# Redesigning a Minibinder for a Chemotaxis Protein

The target is a chemotaxis protein from Spirochaetota, or possibly one domain of it. Its site combines strands, loops and part of a helix, which a 67-residue binder meets mainly with its second helix.

Target sequence: MQIKADFINPFLEAATIVFRDVLQQDLIRGKIGIKDSPAPSHEIAIVIGVVGSFSGEVVYSMNYDAAYKISRKLVPGLSDDDVKNEYKDILGEIANMTTGNAMNIFTSAGQSVEITTPNIQETQNTSVRFNKKPTLSINLYSKFGRIEVNVAIA

Starting binder: PTKEELRALLEIDKAENENTLRGIRAKLKELYADGKADKDTIKMYETAFEDYEAERARLERELAALN

Predicted starting complex, target first:
């Protein structure tokens, strides 16, 4: 099995940039690991497909607390009820920015790739299916909470 | 990979993990002693510590399984 950090590093760089520039927060990067699927570890999953020179998916996963804190940072003044209704759209925007920035890095290296619209899911309320597929995985730690990034692209 | 190659890779991962844990533990000790440390910063390092400790346990189990 040939999985190279080259597929996950653009996402890590992109996430660092987005957190610093958009959320005004630094990140602690965990260790890159290998999983046998991109299945999310936490309550919320944001799934974005990648198509082109290589294909697959990236999955961002976090608990509700982290999702709400990120959402409140981007849209200050959200009530507890409003954040529960709005967080998916807000997280979709952050995931789009992160994945888009990562795709720009791939494009600068001569790759032709596009991304799909984010699919935001609550893992306890859905029968989300993730095929077995070699996956690079890393946790990112912020004051908002832990964010898992799973990259299953080949 | 051979059993010996896998053991060597796991030992490298274990050493890196242990070095990272020492750094996180030192930072947490500093934050706990600071009466004004930001609560969310403490939580961030505590979460990272828990994850690296779980990884340490996994690595030890895999190394033991190779014996």
């Amino acid at each position: 099995m040939q999985i190279k950090a080259d597929f996950i590093n653009p996402f890590l760089e992109a996430a660092t940039i987005v957190f610093r520039d958009v959320l005004q927060q630094d990140l602690i990067r965990g260790k890159i690991g290998i999983k046998d699927s991109p299945a999310p570890s936490h309550e919320i999953a944001i799934v974005i497909g990648v198509v082109g020179s290589f294909s697959g998916e990236v999955v961002y996963s976090m608990n509700y607390d982290a999702a709400y804190k990120i959402s409140r940072k981007l849209v200050p003044g959200l009530s507890d009820d409003d954040v529960k209704n709005e967080y998916k759209d807000i997280l979709g925007e952050i995931a789009n920015m992160t994945t888009g920035n990562a795709m720009n890095i791939f494009t600068s290296a001569g790759q032709s790739v596009e991304i799909t619209t984010p699919n935001i899911q609550e893992t306890q309320n859905t029968s989300v299916r993730f095929n077995k597929k070699p996956t690079l995985s890393i946790n990112l730690y912020s004051k908002f909470g832990r964010i898992e990034v799973n990259v299953a692209i080949a | 990979p051979t059993k010996e190659e896998l053991r060597a890779l796991l030992e490298i991962d274990k050493a890196e993990n242990e070095n990272t844990l020492r750094g996180i533990r030192a930072k947490l000790k500093e934050l706990y002693a600071d009466g004004k440390a930001d609560k969310d910063t403490i939580k961030m390092y505590e979460t990272a510590f828990e994850d690296y400790e779980a990884e340490r346990a996994r690595l030890e189990r895999e190394l033991a399984a190779l014996n």

Nothing here is measured; all structures and effects on binding are predicted by a model. Each mutation is made in the binder, on the best design so far, and is compared with that design.

## Design 1: Y52F

Problem. Tyr52, in helix 2, packs against target Gly30 and hydrogen-bonds to the backbone of target Lys31. True or false: Y52F would cost predicted binding.

Solution. False; predicted binding improves, and Y52F is carried forward. Phe52 gives up the hydrogen bond but still covers Gly30. Glycine leaves the backbone exposed, which probably suits a flat, nonpolar ring.

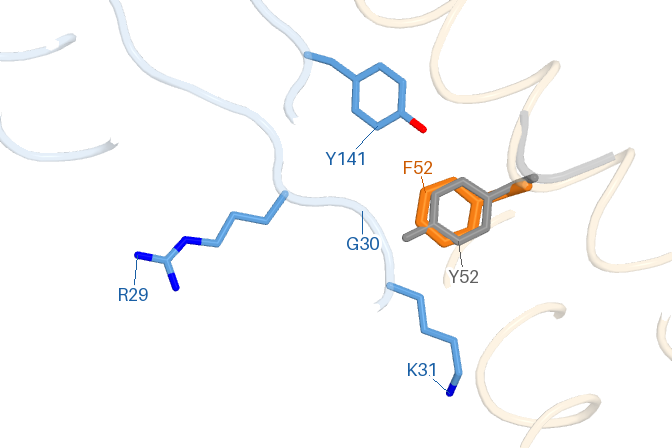
Y52F near target Gly30 and Lys31, with the old side chain gray, the new one orange and target residues blue. Each close-up shows one of several predicted models, with close polar atoms joined by dashes; a bond that most other predictions lack is treated as absent in the text.

## Design 2: D51Q

Problem. Asp51, in helix 2, hydrogen-bonds to target Asn139 and Tyr141, packs against Tyr141 and Arg146, and forms a salt bridge with that arginine. Does D51Q retain less predicted affinity?

Solution. Yes, far less. No reliable bound structure emerges. Glutamine can hydrogen-bond, but is longer and neutral, so it probably cannot replace the charge pairing.

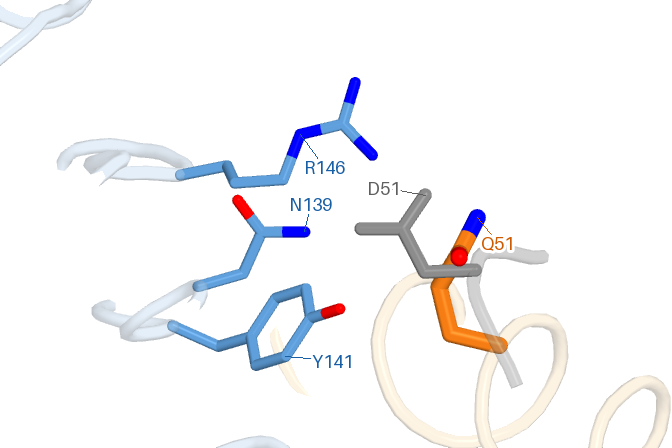
D51Q with target Asn139, Tyr141 and Arg146.

## Design 3: D40H

Problem. Asp40, in helix 2, forms a salt bridge with target Lys69 and rests against target Lys143. With D40H, should we expect improvement?

Solution. No, expect a decline. His40 still touches Lys143, but the salt bridge goes. That loss apparently outweighs relief from a like-charge approach between binder Lys43 and target Lys69.

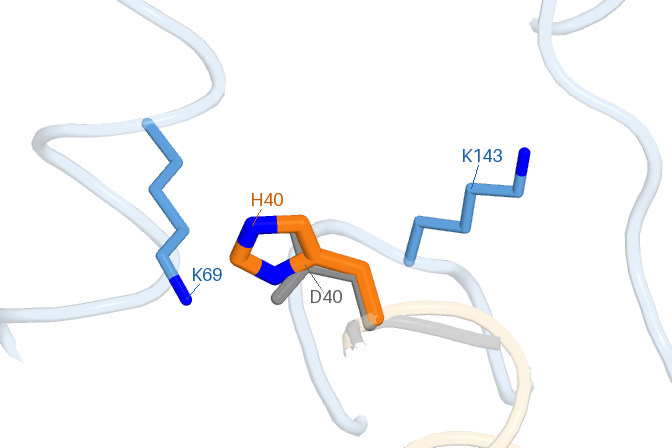
D40H with target Lys69 and Lys143.

## Design 4: D51F

Problem. Asp51 has both polar and packing contacts with target Tyr141 and Arg146. Claim: D51F makes a better predicted binder. Agree or disagree?

Solution. Disagree; it is predicted to be far worse, with an uncertain placement. A ring could in principle stack here, but probably cannot replace the carboxylate's polar bonds.

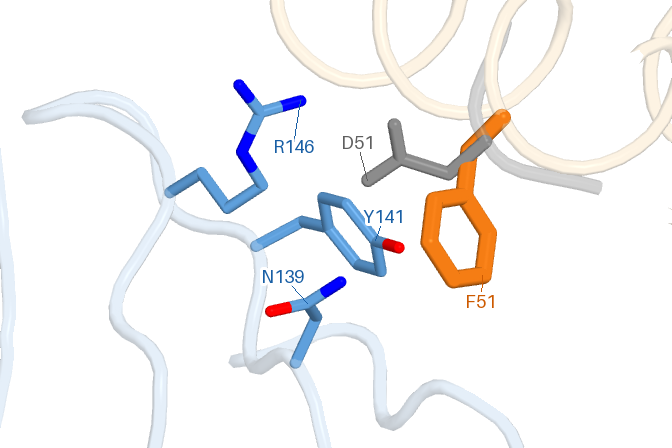
D51F laid onto the earlier pose, with target Asn139, Tyr141 and Arg146.

## Design 5: A48V

Problem. Ala48, in helix 2, packs against target Tyr141. True or false: A48V would cost predicted binding.

Solution. False; predicted binding is about the same, and alanine stays. Val48 also touches Tyr141, suggesting room for a little more nonpolar bulk but no reward for it.

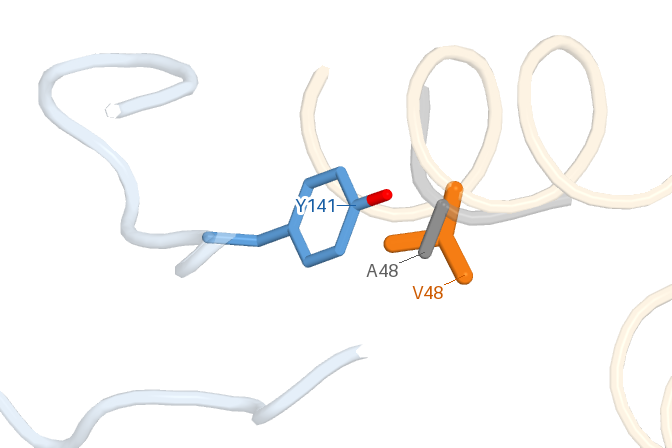
A48V with target Tyr141.

## Design 6: M44H

Problem. Met44, in helix 2, nestles against target Ile28, Tyr141 and Ser142. Does M44H retain less predicted affinity?

Solution. Yes, much less. The model cannot place the binder with confidence. A rigid, polar ring likely fits this largely nonpolar patch poorly compared with flexible methionine.

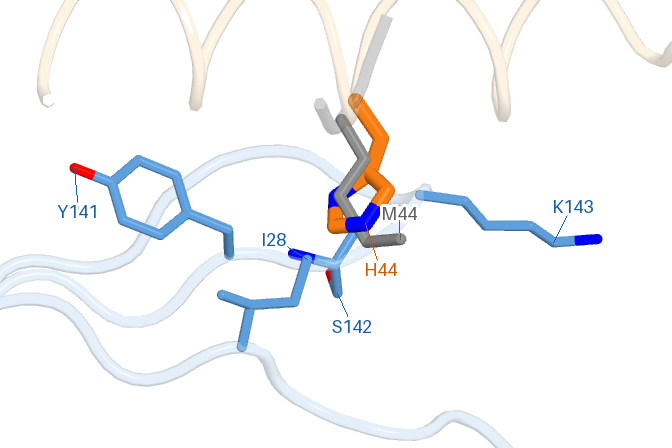
M44H with target Ile28, Tyr141, Ser142 and Lys143.

## Design 7: F52E

Problem. Phe52 covers target Gly30, beside Lys31. If we introduce F52E, should we expect improvement?

Solution. No, expect weaker binding. Glu52 hydrogen-bonds to the Lys31 backbone but no longer covers Gly30. The binder shifts: its Glu55 meets Lys31, while its Thr47 leaves target Arg146 and its Asp51 leaves target Asn139. Ring packing seems worth more than the hydrogen bond.

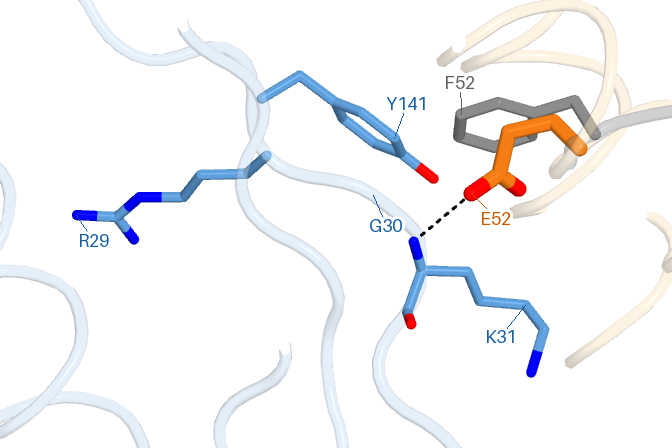
F52E with target Gly30 and Lys31.

## Design 8: A48W

Problem. Ala48 sets its methyl group against target Tyr141. Claim: A48W makes a better predicted binder. Agree or disagree?

Solution. Disagree; predicted binding is far worse, and no convincing complex forms. Valine fits, but tryptophan is probably too large to let the helix sit down.

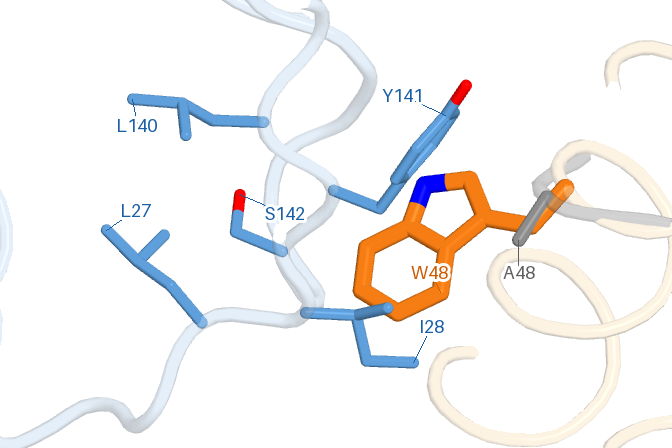
A48W laid onto the earlier pose, with target Ile28, Tyr141 and Ser142.

## Design 9: M44L

Problem. Met44 lies among target Ile28, Tyr141 and Ser142. True or false: M44L would cost predicted binding.

Solution. True, and the predicted loss is large, leaving no dependable pose. Leucine is nonpolar too, but shorter and branched, so methionine's reach and shape probably matter.

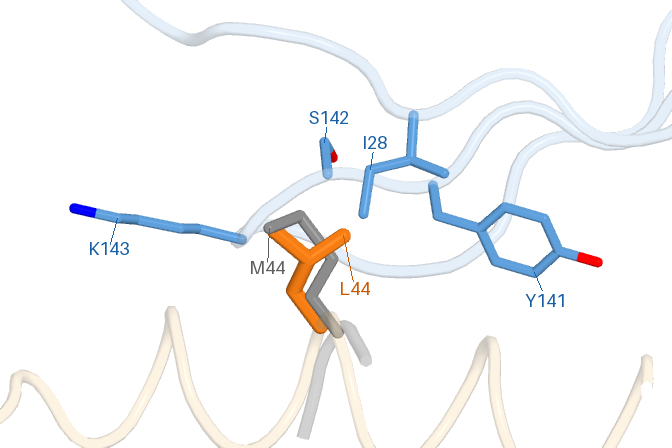
M44L with target Ile28, Tyr141, Ser142 and Lys143.

## Design 10: D38W

Problem. Asp38, in the loop before helix 2, forms a salt bridge with target Lys143. Does D38W retain less predicted affinity?

Solution. Yes, it retains less. Trp38 finds no lasting contact. Binder Met44 now touches Lys143, and binder Asp51 loses its bond to target Asn139. The missing salt bridge is the likeliest cost.

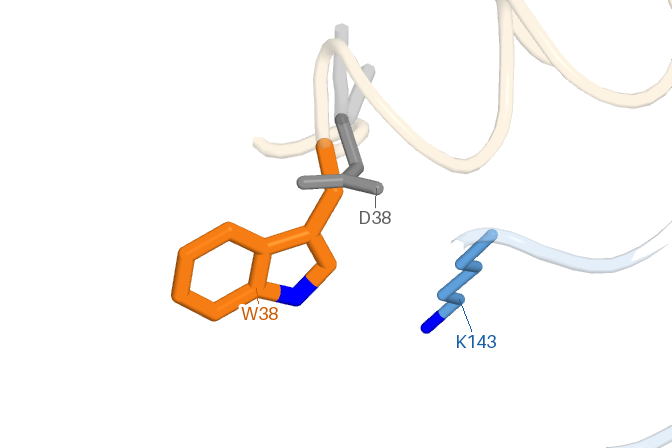
D38W with target Lys143.

## Design 11: M44K

Problem. Met44 extends an unbranched chain toward target Ile28, Tyr141 and Ser142. With M44K, should we expect improvement?

Solution. No, expect a steep decline, with no trustworthy bound structure. Lysine is also long and flexible, but probably brings an unwelcome charge into a nonpolar contact near target Lys143.

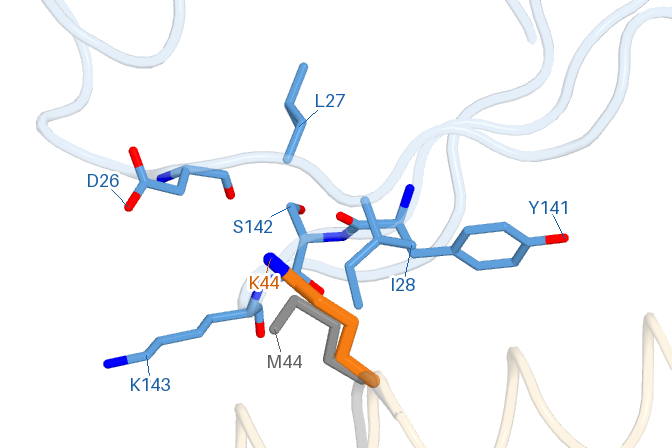
M44K laid onto the earlier pose, with target Ile28, Tyr141, Ser142 and Lys143.

## Design 12: D51Y

Problem. Asp51 bonds to target Asn139, Tyr141 and Arg146. Claim: D51Y makes a better predicted binder. Agree or disagree?

Solution. Disagree; it is predicted to bind far worse, and its position is unresolved. Tyrosine's hydroxyl is neutral and lies far from the backbone, likely a poor substitute for a compact carboxylate.

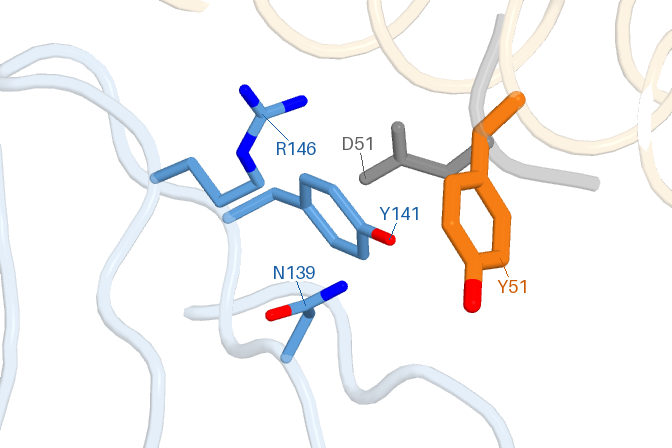
D51Y laid onto the earlier pose, with target Asn139, Tyr141 and Arg146.

## Design 13: D51M

Problem. Asp51 sits against target Tyr141 and pairs with target Arg146. True or false: D51M would cost predicted binding.

Solution. True, heavily, in the prediction. Again no pose is reliable. Every replacement tried here is both larger and uncharged, so charge, size or both may be responsible.

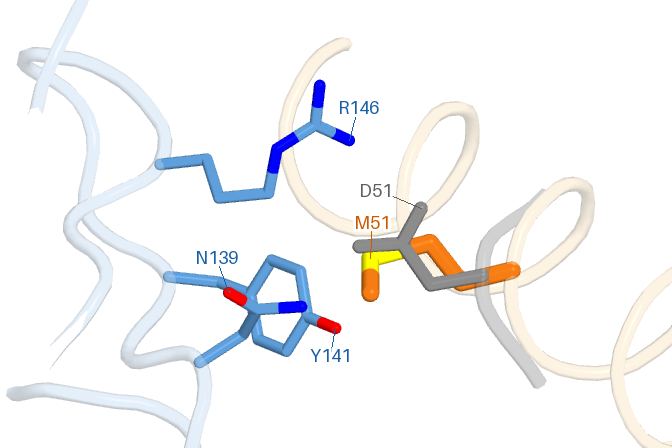
D51M laid onto the earlier pose, with target Asn139, Tyr141 and Arg146.

## Design 14: F52S

Problem. Phe52 lays its ring on target Gly30. Does F52S retain less predicted affinity?

Solution. Yes, it retains less. Ser52 makes no persistent contact, probably because it is too short to reach the loop.

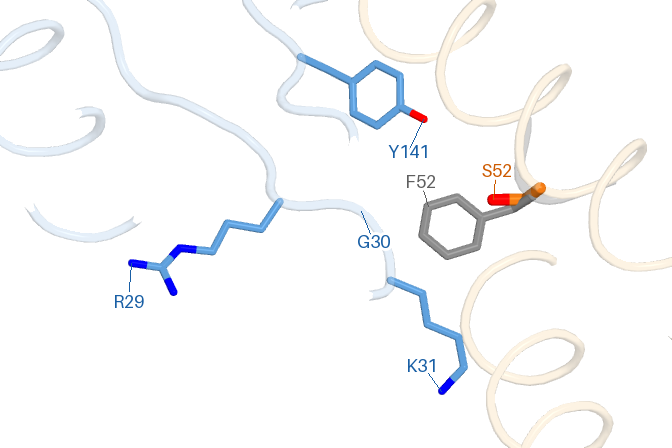
F52S with target Gly30 and Lys31.

## Design 15: F52A

Problem. Phe52 offers target Gly30 a nonpolar surface. With F52A, should we expect improvement?

Solution. No, expect a decline. Ala52 loses touch with the target, although binder Lys43 no longer crowds target Lys69. Being nonpolar seems insufficient without the ring's reach.

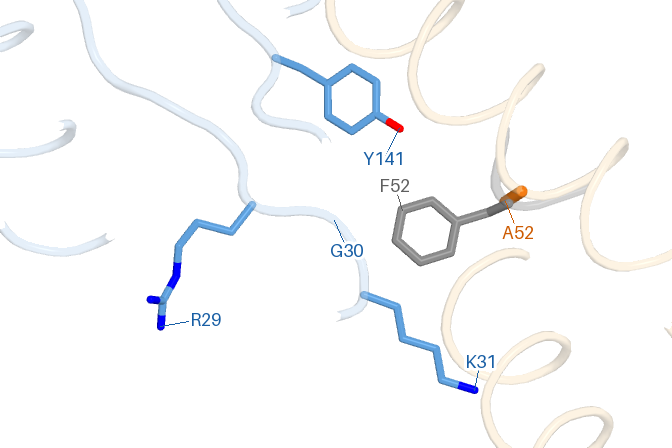
F52A with target Gly30 and Lys31.

## Design 16: D40S

Problem. Asp40 pairs with target Lys69 and touches target Lys143. Claim: D40S makes a better predicted binder. Agree or disagree?

Solution. Disagree; predicted binding is worse. Like histidine, serine keeps the Lys143 contact, loses the salt bridge and eases binder Lys43's approach to Lys69. The shared result points to charge rather than size.

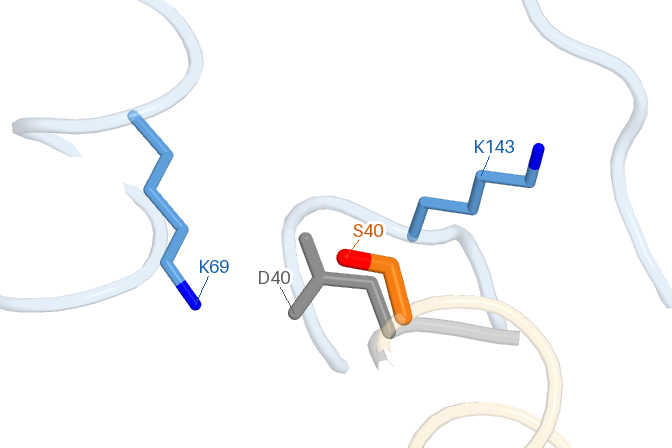
D40S with target Lys69 and Lys143.

## Design 17: Y45H

Problem. Tyr45, in helix 2, packs against target Ile28. True or false: Y45H would cost predicted binding.

Solution. False; predicted binding improves, and Y45H is carried forward. His45 still touches Ile28. Binder Ala48 now reaches it too, and binder Met44 adds target Leu27 and Lys143, although binder Asp51 loses its bond to target Asn139. The smaller ring may let the helix settle closer.

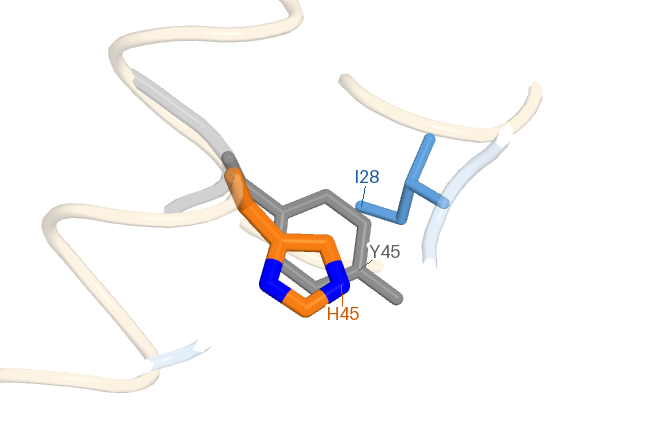
Y45H with target Ile28.

## Design 18: K43R

Problem. Lys43, in helix 2, has no steady contact with the target. Does K43R retain less predicted affinity?

Solution. No, about the same, and lysine stays. Arg43 finds no partner either, so swapping positive side chains probably changes little.

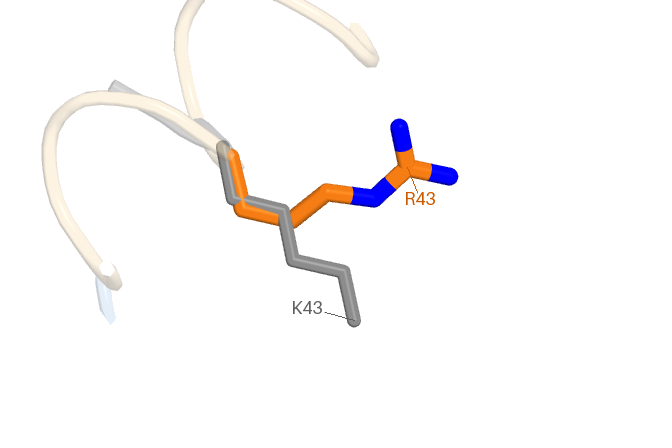
Close-up of K43R, with no target residue near enough to draw.

## Design 19: T20R

Problem. Thr20, in helix 1, makes no lasting target contact. With T20R, should we expect improvement?

Solution. Yes, improvement is expected, and T20R is kept. Arg20 hydrogen-bonds to the backbone of target Arg29, probably because it spans a gap that threonine cannot. Binder Glu55 also gains a salt bridge with target Lys31, though binder Arg58 brings a like charge near that lysine.

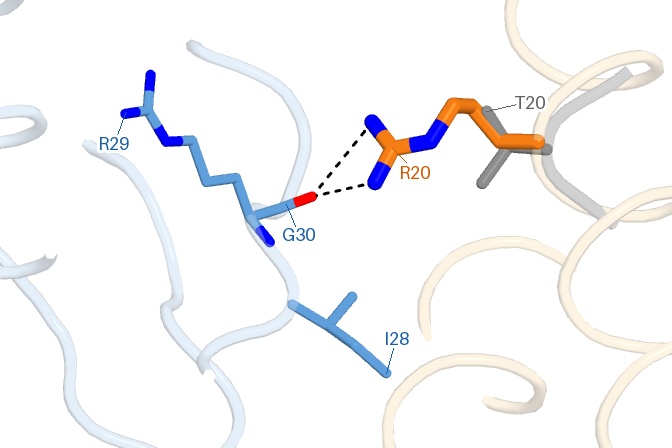
T20R with target Ile28, Arg29 and Gly30.

## What this target wants

The best design combines Y52F, Y45H and T20R. Its predicted binding is far better than the starting binder's, and its interface is modelled with confidence.

Final binder: PTKEELRALLEIDKAENENRLRGIRAKLKELYADGKADKDTIKMHETAFEDFEAERARLERELAALN

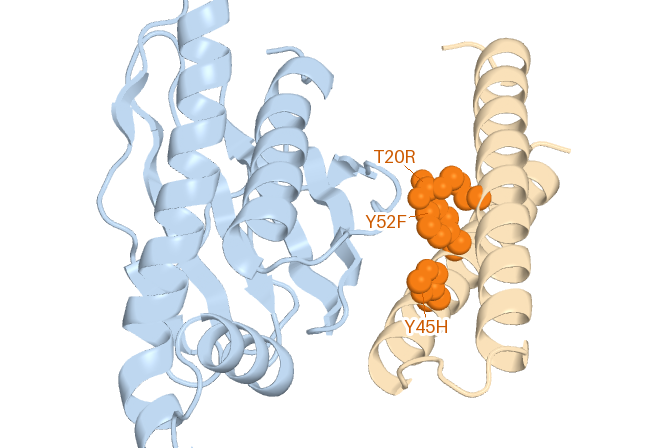
The final complex, with the target pale blue, the binder pale orange and the changed side chains as orange spheres.

The predictions favor an interface built on binder Met44, lying among target Ile28, Tyr141 and Ser142, and binder Asp51, bonding to target Tyr141 and Arg146. Every replacement tried at either position is strongly disfavored, even leucine at 44. Between them, position 48 suits a small nonpolar side chain, alanine or valine.

Along the target's loop, they favor binder Phe52 over Gly30, binder His45 against Ile28, and binder Arg20 reaching the Arg29 backbone. They also favor acids facing the target's lysines: binder Asp38 with Lys143 and binder Asp40 with Lys69. Binder Asp13 and Glu55 pair with target Lys31, but neither is tested by mutation.

The predictions argue against removing the charge at 38, 40 or 51, putting tryptophan at 48, or trading the ring at 52 for a small or acidic side chain.